# Designing an antibody Fv against a Rap1a immunity protein

The target is a Rap1a immunity protein domain-containing protein from Pseudomonadota: MKLFLAFILAALIFSNNAYSQRAGIAGGAGANSCSDYLTHRQVQEHQQLELAYVSWIMGFLTGYNMMSSLPQLNSIPEYSAVISYLDRFCRDNSLLTVSDATTCMIGDLGGYRPAKCKLN

The starting Fv, numbered sequentially along each chain: VH: EVQLQQSGAELVKPGASVKLSCTASGFSITDHGMHWVKQRPEQGLEWIGRIYAGLGSIRYDPKFQGKATITADTSSNSAYLQVSSLTSEDTAVYYCARDIEGEGALEYWGQGTSVTVSS VL: DIQMTQTTSSLSASLGDRVTISCRASQDIKDYLNWYQQKPDGTVKLLIYYADDLHSGVPSRFSGSGSGTDYSLTISNLEQEDVATYFCQQDLYVPFTFGGGTKLEIK

Co-folded model of the target and the binder:
Amino acid sequence: MKLFLAFILAALIFSNNAYSQRAGIAGGAGANSCSDYLTHRQVQEHQQLELAYVSWIMGFLTGYNMMSSLPQLNSIPEYSAVISYLDRFCRDNSLLTVSDATTCMIGDLGGYRPAKCKLN
Amino acid sequence: EVQLQQSGAELVKPGASVKLSCTASGFSITDHGMHWVKQRPEQGLEWIGRIYAGLGSIRYDPKFQGKATITADTSSNSAYLQVSSLTSEDTAVYYCARDIEGEGALEYWGQGTSVTVSS
Amino acid sequence: DIQMTQTTSSLSASLGDRVTISCRASQDIKDYLNWYQQKPDGTVKLLIYYADDLHSGVPSRFSGSGSGTDYSLTISNLEQEDVATYFCQQDLYVPFTFGGGTKLEIK
């Protein structure tokens, strides 16, 4: 009885830690930190994870143009351009998120300018 | 060391076109906006437009739409400004400049290219 | 388009003076305001960006201030090398318009 109960408590503790790391300001890949993004660029299945990040960003940029009265984007970057931008942003901003990078990208694309986005 | 080297002075006829170059060293032009700025004699600065080649974005002041064409060649790390249908109003010094990535401030400027349109 | 106005087109001041150059935007530009120095030989340098951030390598006697529509560049302890024309620029929305410039001379 005691050994079985201790095992259940240990399993619950591990489950709580994993679950809490997925909470963020947005759903999906946009909630991930830049440090997680950079790690995911290095893993064996990096191409699948990269697609998740790029798809999330392109969805956000499309939604920005469709749903806001803010200055419009006149182009949507290609897959490789998005990855290159994320790599540069996240190298210098490991504690920020993919959604933070996306708001800075909107400014660089000629849309709404958030608070300062110094990348250098 | 960041440098922007612009092409040499141009003396051109009205009605012609001119293509100015700006070659970057010390950074990749794919990672920044490359801007063009016009200054007529004894006048202020006018923003013409910007190309962000790494994002595929080109923006112009509407006053220069159709007059100016901005392009980039990432293999030569160079940006270009073509000014068409030249008139005396196009006599100016043309600057290229690189912005701060993520900002719009023009951090580094080329030396300027003088264009003289003479009848 | 956002219009940028520098009402003072020229200034004369003495070495060691404190001078202030003003710039007004036609609408709130949310601190997206840059200051440039153009030397008589045509050389242009960024001094201040985002209203009050001093660019790397710029002397600390240069400072920026303001918010909303009203911005200022201050040069303390004026030096001979500060003879130049000073331009403000907004970079909130394209086109990224410049002010008309303020020419600073030493008397």

All structures and binding changes here come from a model's assessment of each variant's interface, not from measurement.

## First contacts across the CDRs

The first candidate is VH T30->Q / VH L55->Q. T30 only grazes the target's R88, while L55 nestles against its P77, Y85, M105, D108 and L109. The predicted loss is large, and the model cannot place the Fv reliably. A polar amide probably suits this mostly hydrophobic patch poorly, though the two mutations cannot be separated.

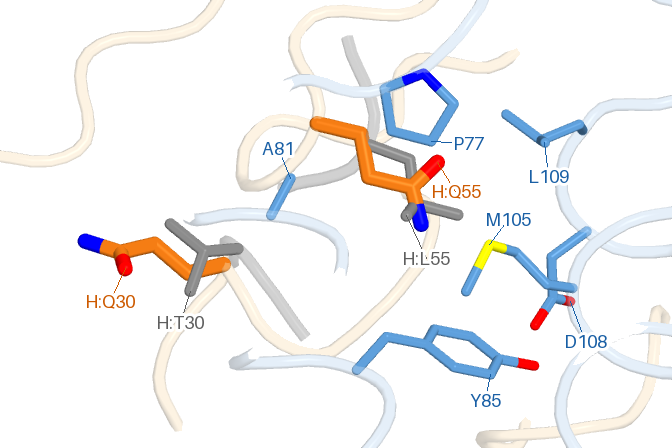
VH L55->Q / VH T30->Q overlaid on the earlier pose near target Y85, M105 and L109, with old side chains gray, new ones orange and target residues blue. Only one of the repeated predictions is pictured each time, with dashes for its possible hydrogen bonds; the text counts only contacts that most of the models share.

Next comes VH E103->D / VL Y32->K / VL Y93->F. E103 hydrogen-bonds to the target's C117 backbone, Y32 rests on its R113, and Y93 on its P71. The combination is predicted to strengthen binding and becomes the working design.

D103 loses its hydrogen bond, but F93 spreads across target L70, P71 and Y112, a good setting for a nonpolar ring. K32 meets target P114 and bonds to the A115 backbone. These additions may outweigh its positive charge sitting near R113.

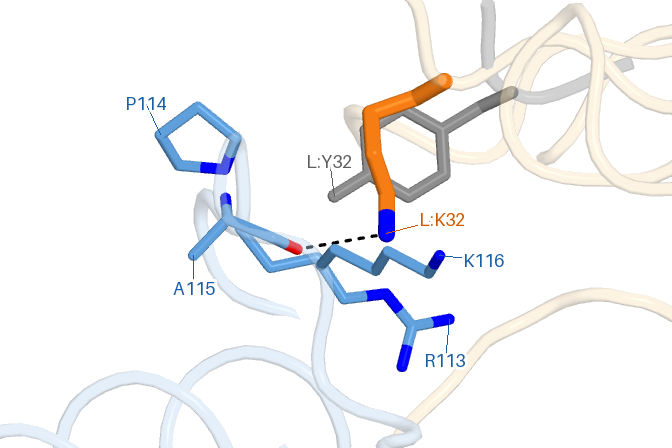
VL Y32->K beside target R113, P114, A115 and K116.

## CDR-H3 between target R88 and the C-terminal loop

VH G54->A / VH G102->Y / VH G104->R replaces glycines that make only glancing contact: G54 with target A81, G102 around D108 and R113, and G104 with R113. This is predicted to destabilize the complex severely, and no dependable binding mode emerges. The loops may need the small size or backbone freedom of glycine at one or more of these positions.

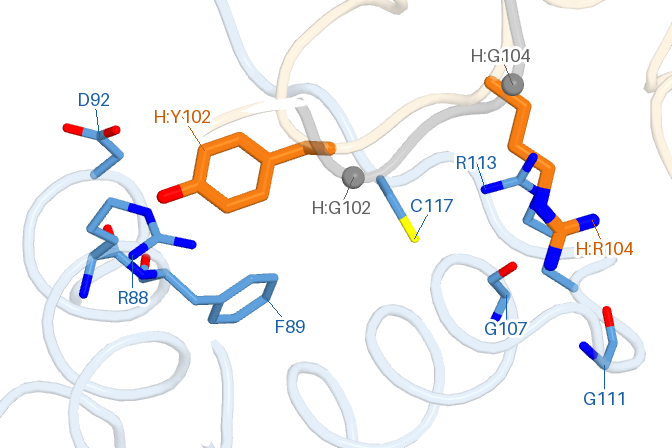
VH G102->Y / VH G104->R overlaid on the earlier pose near target R88, G107, R113 and C117.

In VH D103->E / VL H55->D, the old aspartate skims the target around C117 and K118, and the histidine has no lasting contact. A predicted gain makes this the working design. The restored E103 lies against C117 and K118 and hydrogen-bonds to both backbones, plausibly helped by its extra methylene. VL D55 stays off the target, so any contribution from it would be indirect.

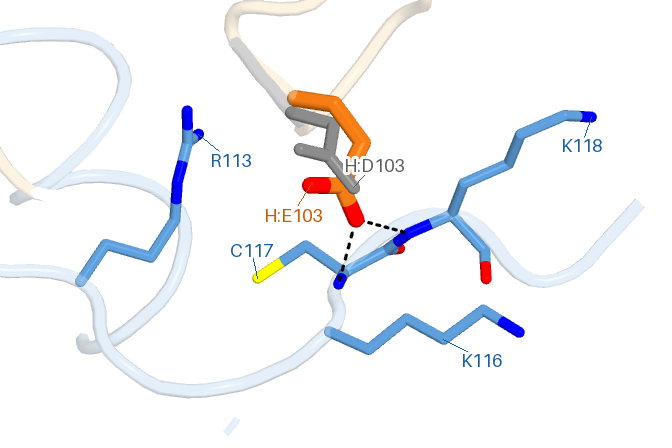
VH D103->E with target R113, K116, C117 and K118.

VH E101->R / VH E103->D alters both those backbone partners' glutamate and E101, which forms a salt bridge with target R88. The pair is predicted to impair binding. R101 finds a new salt bridge with target D92 but sits beside the like-charged R88, which also loses its hydrogen bond to VH Y52. Since D103 keeps the backbone bonds this time, the charge reversal is the likelier cause.

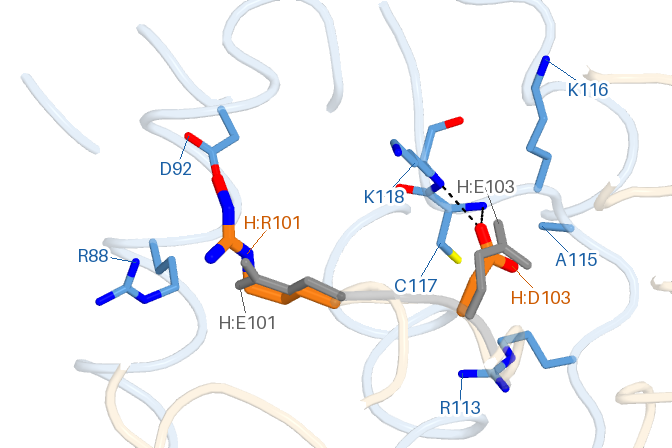
VH E101->R / VH E103->D near target R88, D92, C117 and K118.

## CDR-H2 and the light-chain edge

The next candidate is VH R59->Q / VL K32->R. R59 bonds to the target's Q72 and L109 backbones and touches N74 and G110, while K32 contacts P114 and the A115 backbone. Binding is predicted to improve, and both mutations join the working design.

Q59 retains the L109 bond and the G110 contact, and R32 does much as lysine did. Elsewhere, VH E101 reaches target Y85 and VL Y50 bonds to the P114 backbone. These small adjustments may help, but the contacts give no clear explanation.

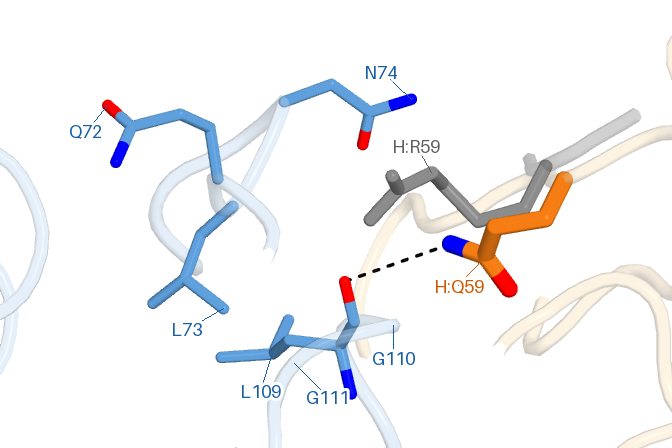
VH R59->Q near target Q72, N74, L109 and G110.

VH Y52->V / VL Y50->F replaces two tyrosines. Y52 hydrogen-bonds to target R88 and leans on D108, while Y50 bonds to the P114 backbone and lies along A115 and K116. The swap is predicted to stabilize the complex and is carried forward.

Both hydrogen bonds disappear, but V52 still meets D108, F50 still meets K116, and VH L55 gains contact with target M105. The smaller valine may let CDR-H2 settle closer. Neither hydroxyl seems essential.

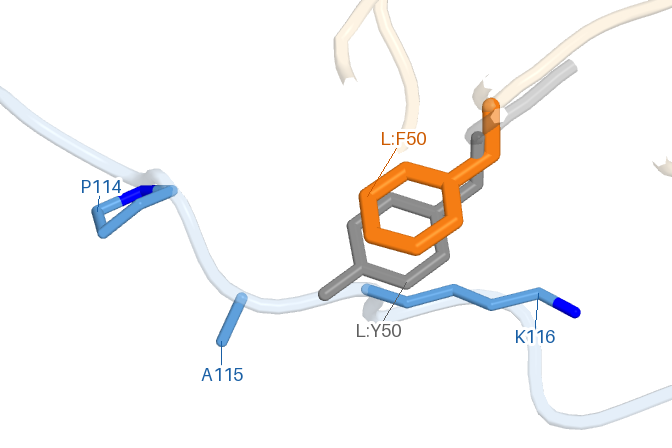
VL Y50->F beside target P114, A115 and K116.

## Around target D108 and R113

VH D31->Y / VH R50->N / VH G102->S changes three contact residues. D31 forms a salt bridge with target R88, R50 lies against D108 and bonds to the G107 backbone, and the backbone of G102 bonds to R113. The result is a predicted loss.

S102 preserves its bond, but Y31 touches R88 without pairing with its charge, and N50 falls out of contact. VH V52 and S57 also let go of D108. Losing charge complementarity at two sites could explain the outcome.

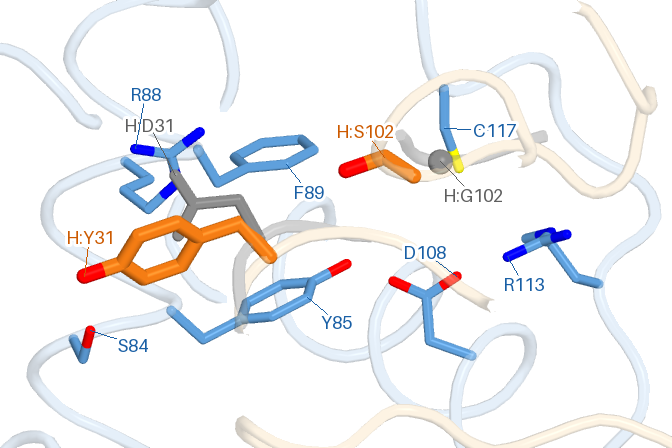
VH G102->S / VH D31->Y near target Y85, R88, D108 and R113.

With VH V52->L / VH G102->A, the residues replaced are the valine against target D108 and the glycine bonded to R113. This candidate is predicted to weaken binding. Both contacts survive, yet VH L55 parts from target M105. The added bulk may keep the loops from seating as closely.

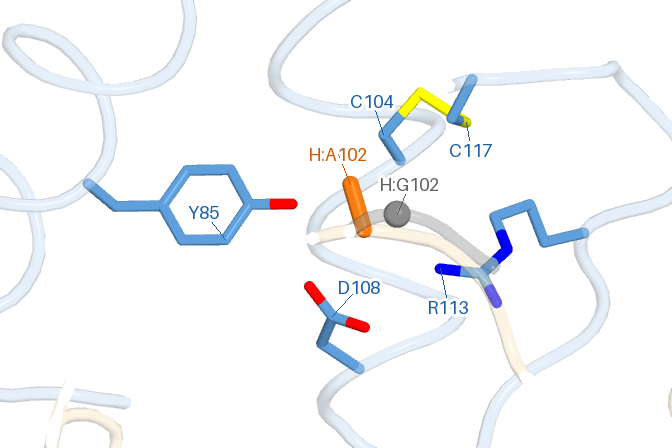
VH G102->A near target Y85, C104, D108 and R113.

## Target P114 and the hydrophobic patch

In VL K30->G / VL V94->L, the lysine rests on target P114 and the valine just brushes G110. The complex is predicted to be less stable. L94 makes fuller contact with G110, but G30 offers nothing to P114, and VL R32 and L92 leave that proline too. The hydrocarbon stretch of lysine may help hold this cluster together.

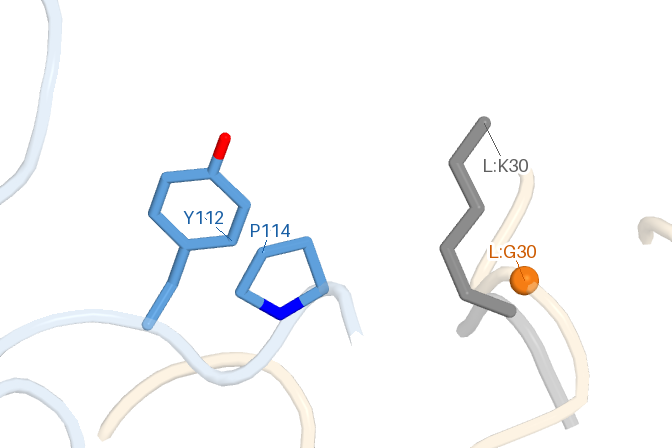
VL K30->G near target Y112 and P114.

VH L55->V / VL R32->F changes the leucine in the target's hydrophobic patch and the arginine that touches P114 and bonds to A115. Predicted binding weakens sharply.

The Fv shifts on the target. V55 keeps D108 and L109 but misses P77, Y85 and M105, probably because it is too short. F32 touches R113 and A115 but cannot donate a side-chain hydrogen bond, and VL K30 and L92 lose P114. Either mutation could drive the shift.

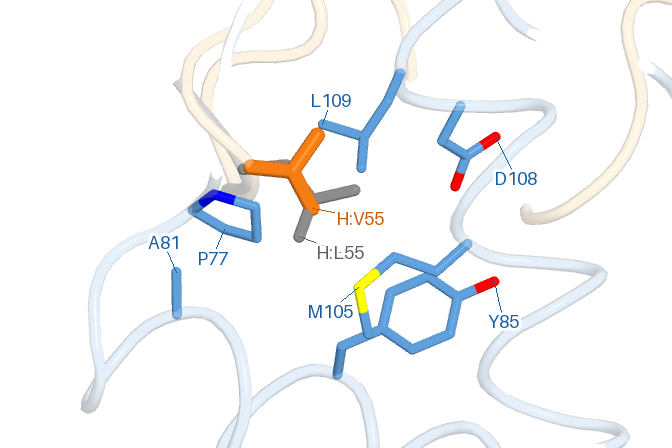
VH L55->V among target P77, Y85, M105, D108 and L109.

## VH position 50 and target G107 to G110

VH R50->Y / VH G56->Q replaces the arginine at target G107 and D108, along with a glycine whose backbone bonds to S75. A large predicted loss follows. Y50 hydrogen-bonds to the D108 and G110 backbones but brings no positive charge to the aspartate. Q56 loses the S75 bond, perhaps because that turn needs glycine.

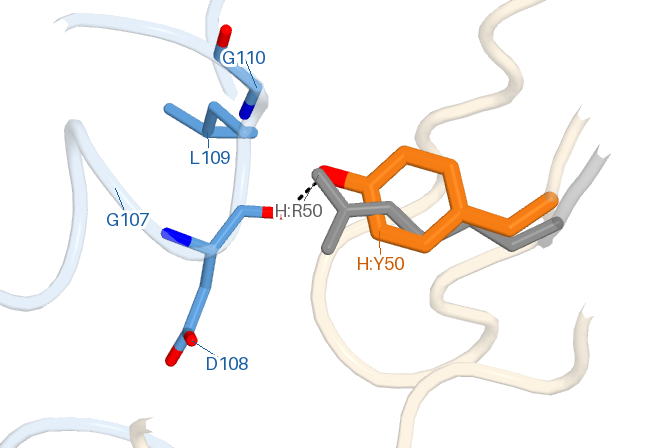
VH R50->Y beside target G107, D108, L109 and G110.

VH R50->I / VL K30->M pairs a change at the same arginine with one at the lysine on target P114. It is predicted to impair binding substantially. M30 maintains the proline contact, whereas I50 makes no lasting contact. VH V52 and S57 lose D108, and VH G102 loses its R113 bond, suggesting that R50 supports its neighbours.

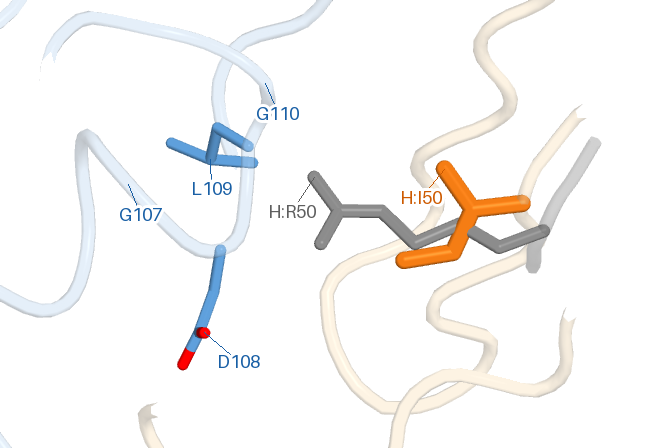
VH R50->I near target G107, D108, L109 and G110.

In VH R50->M / VL L92->P, the arginine changes alongside a leucine lying against target Y112 and P114. Here the predicted loss is again large. M50 is long but uncharged and only skims G107, D108 and G110. P92 keeps Y112 and makes a backbone bond with R113, but it loses P114, as do VL K30 and R32. Both mutations plausibly contribute.

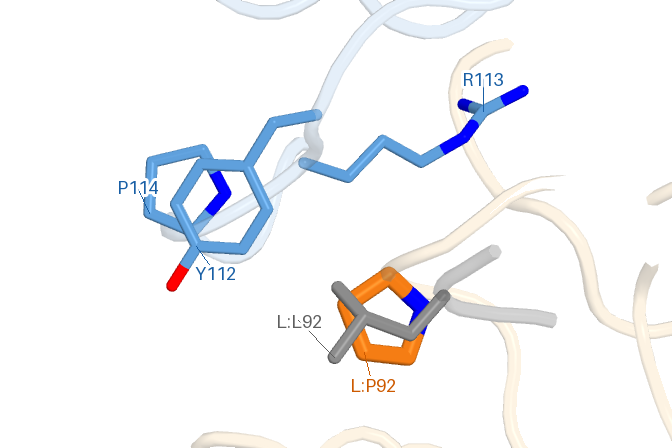
VL L92->P beside target Y112, R113 and P114.

## What the target asks of a binder

The best design carries VH Y52->V / VH R59->Q / VL Y32->R / VL Y50->F / VL H55->D / VL Y93->F, with VH E103 back as it began. It is predicted to bind far better than the starting Fv, through a confidently modelled interface.

Its sequence is: VH: EVQLQQSGAELVKPGASVKLSCTASGFSITDHGMHWVKQRPEQGLEWIGRIVAGLGSIQYDPKFQGKATITADTSSNSAYLQVSSLTSEDTAVYYCARDIEGEGALEYWGQGTSVTVSS VL: DIQMTQTTSSLSASLGDRVTISCRASQDIKDRLNWYQQKPDGTVKLLIYFADDLDSGVPSRFSGSGSGTDYSLTISNLEQEDVATYFCQQDLFVPFTFGGGTKLEIK

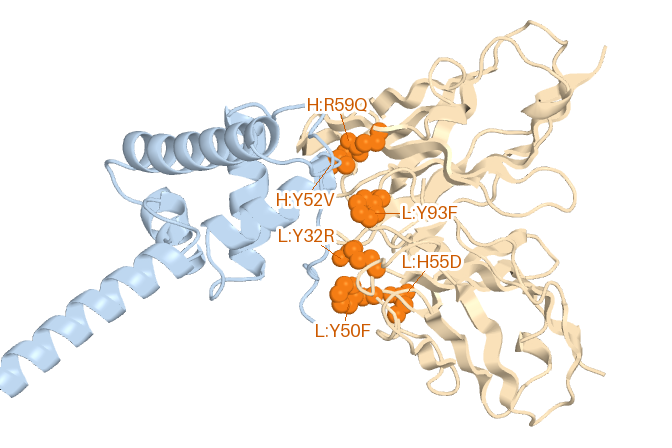
The final complex, with the target pale blue, the Fv pale orange and side chains that differ from the start as orange spheres.

Mutations always came in groups, so preferences at single positions are inferences. On VH, the predictions favor leucine at 55 for the target's P77, Y85, M105 and L109 patch, a compact valine at 52, and arginine at 50 beside target D108. Every candidate lacking that arginine is predicted to bind worse. They also favor acidic side chains at VH 31 and 101 for target R88, and glutamate at VH 103 for the C117 and K118 backbones.

On VL, they favor nonpolar residues at 92 and 93 against target P71, Y112 and P114, phenylalanine at 50 against K116, and long side chains at 30 and 32 around P114, with 32 able to donate a hydrogen bond to A115. They argue against adding positive charge beside target R88, making VH 55 shorter or polar, and replacing the glycines of CDR-H2 and CDR-H3.